A lone tryptophan sits on the β-sheet that forms this binding site, next to a leucine and not far from a run of glutamates. The target is a signal transduction histidine kinase from Streptosporangiales, possibly just one domain of it, and the binder is a 79-residue helical minibinder. All structures and binding outcomes here are computed, and none has been measured.

Target: MQAQEVRAAPAGEPAQVREDGRADLRARLGCLSSSRITVSDPATPVVLPRRAVDGVEAAVHAALANVDRHRPPETRVWLLVEDEEDAATVTVRDDGPGTAEGRIAEAESDGRLGIARSIRGRVRDLGGDTVIVTAPGEGTEIEMRVPR

Starting binder: QKEEENSMPKEERRFLRLKKKIASLQKELEELIEDFGLDSELIEILKEEFERASPFQLLLVFFEFQELLDFLKALAAKQ

Predicted complex (target, then binder):
């Protein structure tokens, strides 16, 4: 038995940090809030397997990178985190230029912008599904639903 | 059982989920306005937007309700 002094930290280093394979999606995504990104999340932690939280977080960053690529400086982003009985859902919406539905399919087949394919692949690997809705002048909405 | 749930259109499930969240916020707003004697015509505008919203507009309507609720809570706390 080895006694070790544990550094006290309010958020990241409790005295008995365990590898229980879970993480808090709300905490991971909440730091994205800014003057341009409005976040709405539940009042309580959204606890999922760590692999799921990592995958959703990566998909959200991919969605945000896509917004940054073509947006005017004033483009707003809305991030909704929902915790349901059997799933967690994260939705990223922007008010940028959007695109026609056919151009999403064309971009995916082109292979140059694999962002939608990457998001769908990550979410599917977690057992979830993705809905992408977009229209010219109305922005793009990406909904990622993963089972609990 | 999983296949049976997946037979429902994803947009329809999303639509229902968002409508429930908006209705809950609307009820909370109406209670706050009543309880603190606030005077906000913005809620009537948001209610009309909610009635007319397409599925693609519902997320933004949700955030409009949330923002109004946050604003009025801050106002009530100053009273």
């Amino acid at each position: 038995m080895q006694a070790q002094e544990v550094r006290a930290a309010p958020a990241g280093e409790p005295a008995q940090v365990r590898e229980d394979g879970r993480a808090d999606l709300r905490a991971r995504l909440g730091c994205l809030s800014s003057s341009r990104i409005t976040v709405s999340d539940p009042a309580t932690p959204v606890v999922l397997p760590r692999r799921a939280v990592d995958g959703v977080e990566a998909a959200v960053h991919a969605a945000l990178a896509n917004v940054d690529r073509h947006r005017p400086p004033e483009t707003r982003v809305w991030l909704l985190v929902e915790d349901e009985e059997d799933a967690a859902t994260v939705t990223v919406r922007d008010d940028g230029p959007g695109t026609a539905e056919g151009r999403i399919a064309e971009a995916e087949s082109d292979g140059r912008l694999g962002i939608a394919r990457s998001i769908r692949g990550r979410v599917r690997d977690l057992g979830g599904d993705t809905v992408i809705v977009t229209a010219p002048g109305e922005g793009t909405e990406i909904e990622m639903r993963v089972p609990r | 059982q999983k296949e049976e749930e997946n037979s429902m259109p994803k947009e329809e499930r999303r639509f229902l989920r968002l409508k429930k969240k908006i209705a809950s916020l609307q009820k909370e707003l109406e209670e706050l306005i009543e309880d603190f004697g606030l005077d906000s015509e913005l809620i009537e505008i948001l209610k009309e937007e909610f009635e007319r919203a397409s599925p693609f507009q519902l997320l933004l309507v949700f955030f409009e309700f949330q923002e109004l609720l946050d604003f009025l809570k801050a106002l009530a706390a100053k009273q």

Binder helix 2 supplies charge, pairing K10 with target D129, R14 with E141, and R17 with E82 and E143. Helix 4 lays F56, L59, L60, F62 and F63 across a target surface that includes W78, L80, R93 and V133. Each variant is built on, and compared with, the best design so far, its parent.

At first pass, K21G/F56E seems to hurt predicted binding badly. In the parent, K21 rests on target L80 and E82, and F56 lies among R93, V133, A135 and E138. The variant has no reliable pose, but glycine may loosen the helix, and glutamate may be repelled by target E138 and E141.

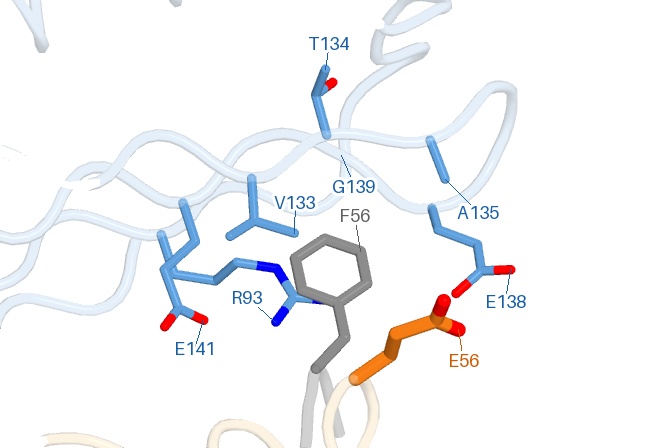
F56E overlaid on the parent's pose, with the old side chain gray, the new one orange, and target residues including R93, V133 and E138 blue. Each close-up shows one of several predicted models, with close polar atoms joined by dashes; the text counts only contacts that most of the models share.

For R17Y/F63H, the computed verdict is strongly unfavorable. Tyrosine cannot keep the salt bridges from R17 to target E82 and E143, and histidine is a more polar ring for the patch that F63 covers, target T38, S40, W78 and L80. Either could explain why no convincing complex emerges.

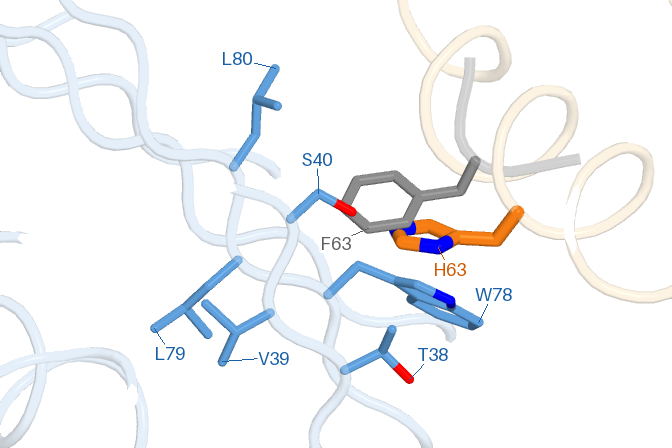
F63H beside target T38, S40, W78 and L80.

The binder bearing R13E/F62V is predicted to hold the target less well than the parent. R13E removes a positive charge near target R145, but valine only grazes L80, where F62 covered both it and S40. Binder R17 also loses target E82, and these losses probably outweigh any relief from repulsion.

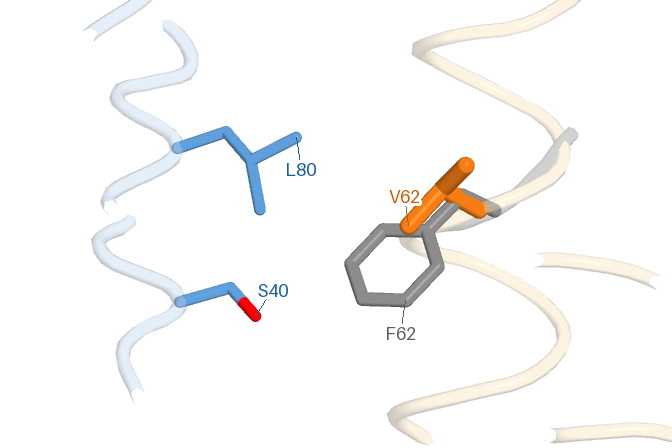
F62V with target S40 and L80.

L60R/F63V appears to damage modelled binding severely, leaving no dependable pose. Binder L60 normally leans on target W78 and R93, and F63 shares that tryptophan. Arginine would bring like charge toward R93, while valine is probably too short to replace the ring.

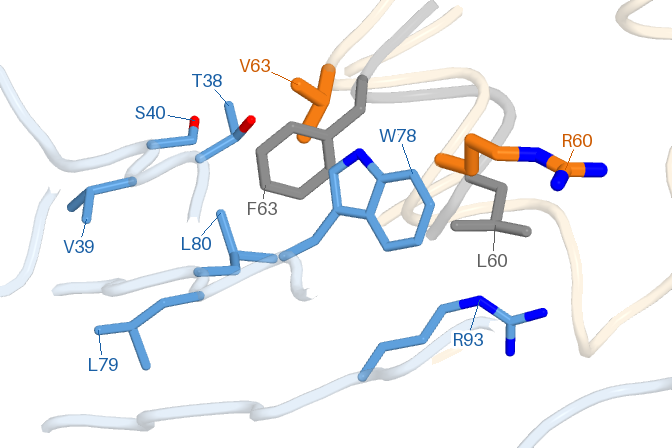
L60R and F63V among target S40, W78, L80 and R93.

On E11I/R14K, the predicted verdict is favorable. Binder E11 hardly reached target V131, whereas isoleucine settles against V133. Lysine keeps the salt bridge that R14 made to target E141, adds one to E143 and touches V131. Both swaps plausibly suit a sheet where valines lie beside acids, and both pass into the new parent.

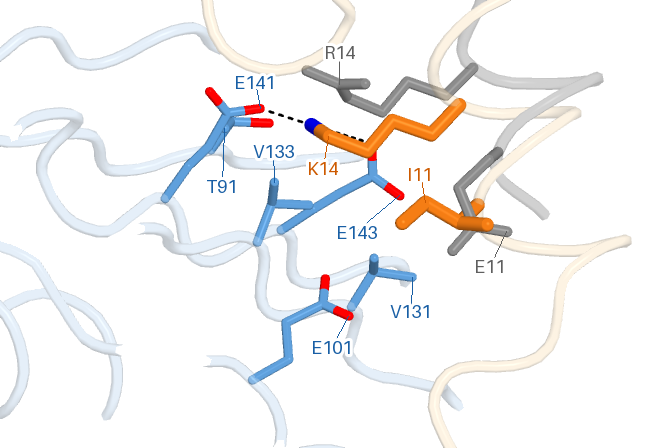
E11I and R14K near target V131, V133, E141 and E143.

With N6V/F63L, the binder is expected to stick less well than its parent. Position 6 makes no lasting contact either way. Leucine at 63 keeps target W78 but lets go of T38, S40 and L80, and the pose shifts, suggesting that the breadth of the ring matters as well as its hydrophobicity.

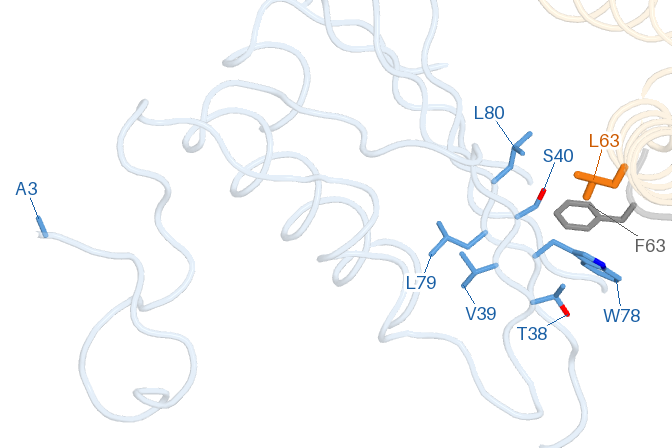
F63L against target T38, S40, W78 and L80.

A quick look at F56N/F63L shows a large drop in predicted binding. N56 retains the backbone hydrogen bond to target R93 and gains a hydrogen bond to E138, but gives up A135. L63 reaches target W78 and L80 while missing T38 and S40. The binder moves again, and the new polar contact apparently cannot repay the lost packing.

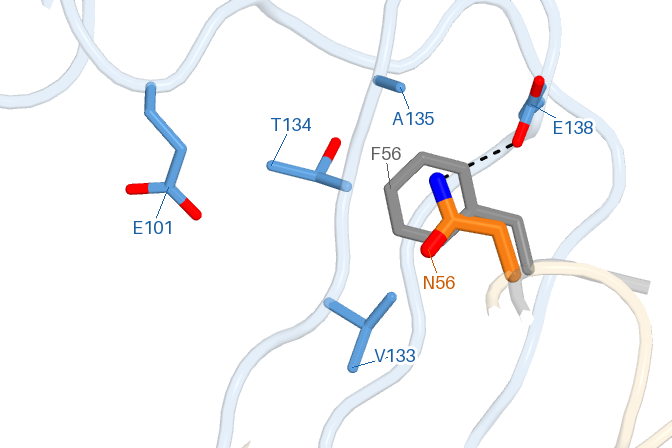
F56N with target V133, A135 and E138.

The modelled verdict on F63N/Q66L is heavily unfavorable, with no trustworthy pose. A small amide is probably a poor substitute for F63 against target W78 and L80. Binder Q66 only brushes target S40, though its swap may share the blame.

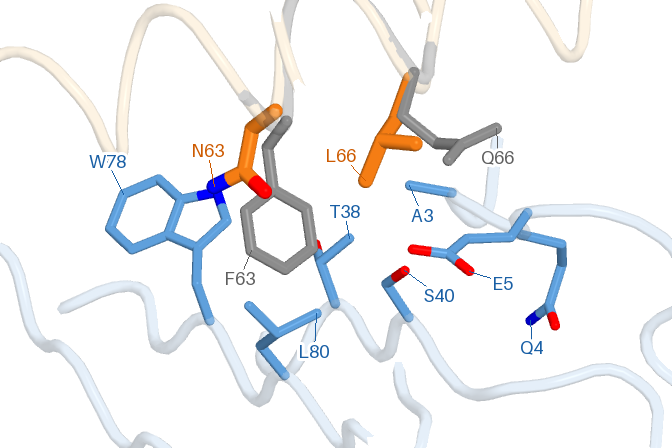
F63N and Q66L overlaid on the parent's pose, near target S40, W78 and L80.

The binder carrying K14Y/F62Q is predicted to bind far more weakly than the parent, and cannot be placed with confidence. Tyrosine removes the charge that paired with target E141 and E143, while glutamine puts a polar group where F62 met target L80. Both are plausible costs.

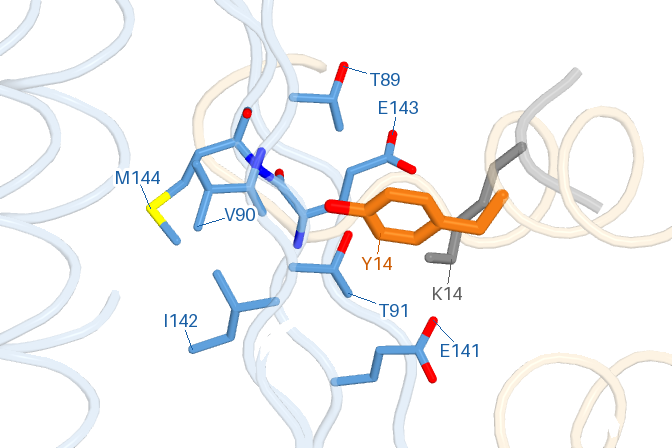
K14Y overlaid on the parent's pose, by target T91, E141 and E143.

F56R/Q66D looks very harmful to computed binding. It removes the ring lying on target V133, A135 and E138 and introduces an acid near S40. Without a credible pose, this variant alone cannot tell us which swap is responsible.

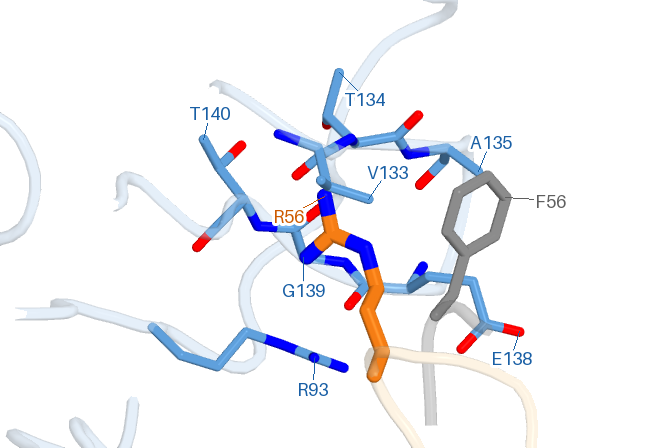
F56R overlaid on the parent's pose, among target R93, V133 and E138.

Looking at K14H/F56R, the prediction is favorable. R56 keeps the backbone hydrogen bond to target R93 and the contact with V133, loses A135, and forms salt bridges to E101 and E138. H14 replaces lysine's salt bridges to target E141 and E143 with hydrogen bonds, while binder R13 picks up E143. Arginine thus seems to fit the acidic rim, which casts suspicion on Q66D in the previous variant, although it may need H14 alongside it. This variant becomes the parent.

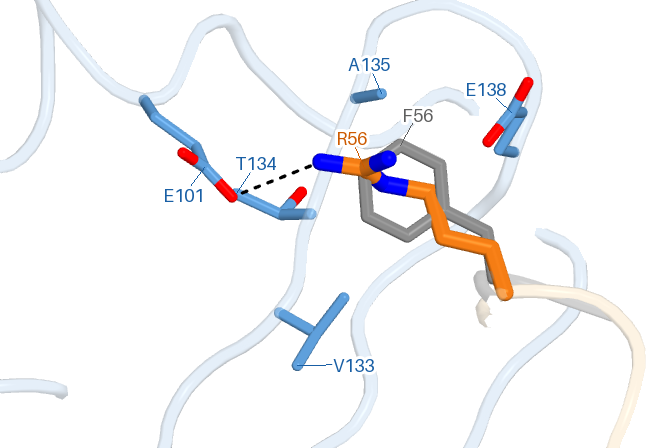
F56R with target E101, V133 and E138.

The K10R/K20P binder is expected to hold on less well than this parent. R10 adds a salt bridge to target D129, which K10 by now merely touches. Position 20 has no stable contact, but proline may distort helix 2. That would fit binder R17 losing its packing against target E82, and K21 its packing against L80.

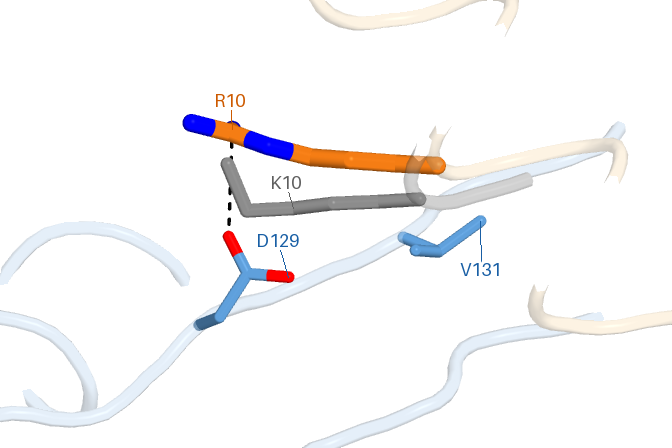
K10R beside target D129 and V131.

On a first reading, E4D/Q66D sharply weakens predicted binding, and no reliable pose remains. Binder E4 has no persistent contact and Q66 only skims target S40, so the contacts do not explain it. Aspartate is a poor helix former, which might matter at either position.

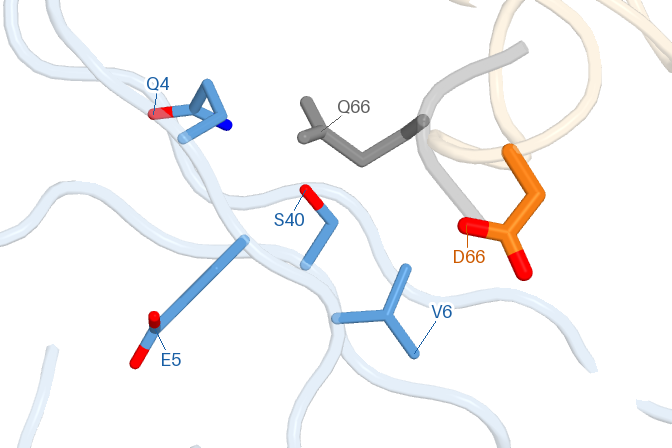
Q66D overlaid on the parent's pose, near target Q4, E5 and S40.

For K2Y/F71K, the computed verdict is neutral, and the parent stays. Neither original residue engages the target, and nor does K71. Y2 now lies against target R120 and R124, with which binder E5 forms salt bridges, but I11 leaves target V131 and V133. The gains and losses may simply cancel.

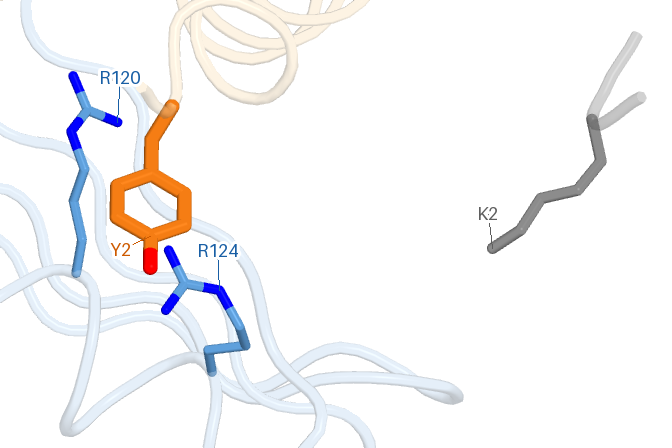
K2Y with target R120 and R124, the parent overlaid on the variant's pose.

The binder bearing S7K/L42K is predicted to stick about as well as the parent. Neither position holds a contact before or after, which fits the lack of effect, and neither swap is kept.

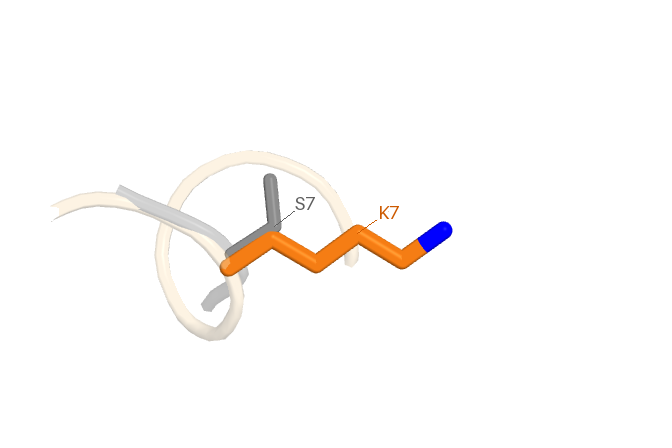
S7K, with no target residue near enough to draw.

K2Y/S7K seems neutral for modelled binding and is not adopted. Both positions stay free of lasting contact, so the earlier encounter between Y2 and target R120 and R124 looks like something tyrosine does not secure by itself.

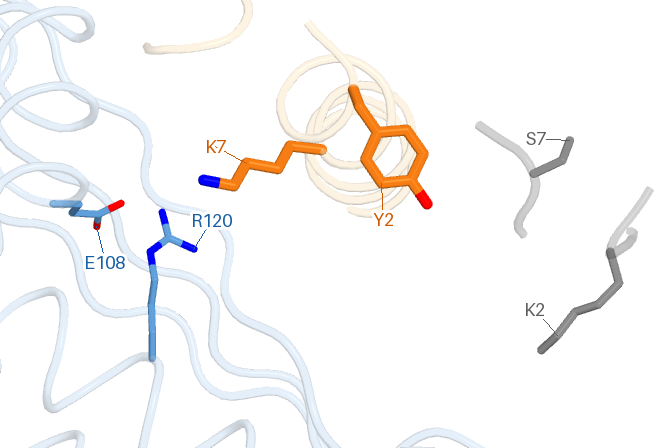
K2Y and S7K with target E108 and R120, the parent overlaid on the variant's pose.

The best design overall is E11I/R14H/F56R relative to the start. It is predicted to bind better than the starting binder, and its interface is modelled with confidence.

Final binder: QKEEENSMPKIERHFLRLKKKIASLQKELEELIEDFGLDSELIEILKEEFERASPRQLLLVFFEFQELLDFLKALAAKQ

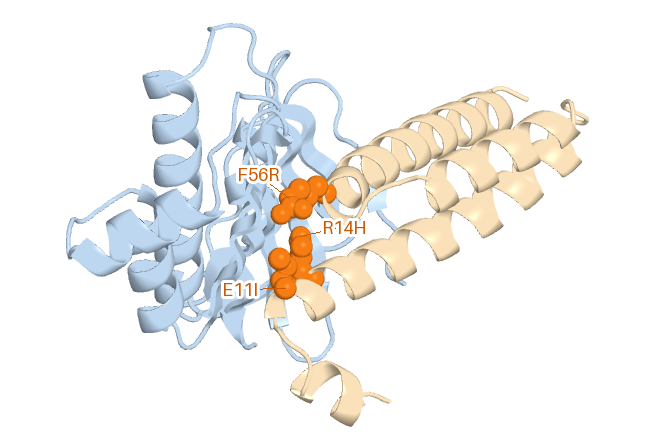
The final complex, with the target pale blue, the binder pale orange, and the changed side chains I11, H14 and R56 as orange spheres.

The predictions favor a binder that covers target W78 and L80 with large hydrophobic side chains: leucines at 59 and 60 and phenylalanines at 62 and 63. F63 spans the patch out to target T38 and S40, and every variant replacing it fares worse in the models. Around that core, they favor partners for the target's acids. Binder R13, R17 and K21 supply salt bridges among target D129, E143 and E82, while position 14 suits histidine or lysine, either of which can engage both E141 and E143. Position 56 accepts phenylalanine, but in the best design an arginine there reaches target E101 and E138. A branched hydrophobic residue at 11 covers target V131 and V133.

The same predictions argue against smaller or polar residues at binder 62 and 63, arginine at 60, glutamate or asparagine at 56, tyrosine at 14 or 17, aspartate at 66, and glycine or proline within helix 2. Because the swaps all come in pairs, each of these preferences is an inference about one member of a pair.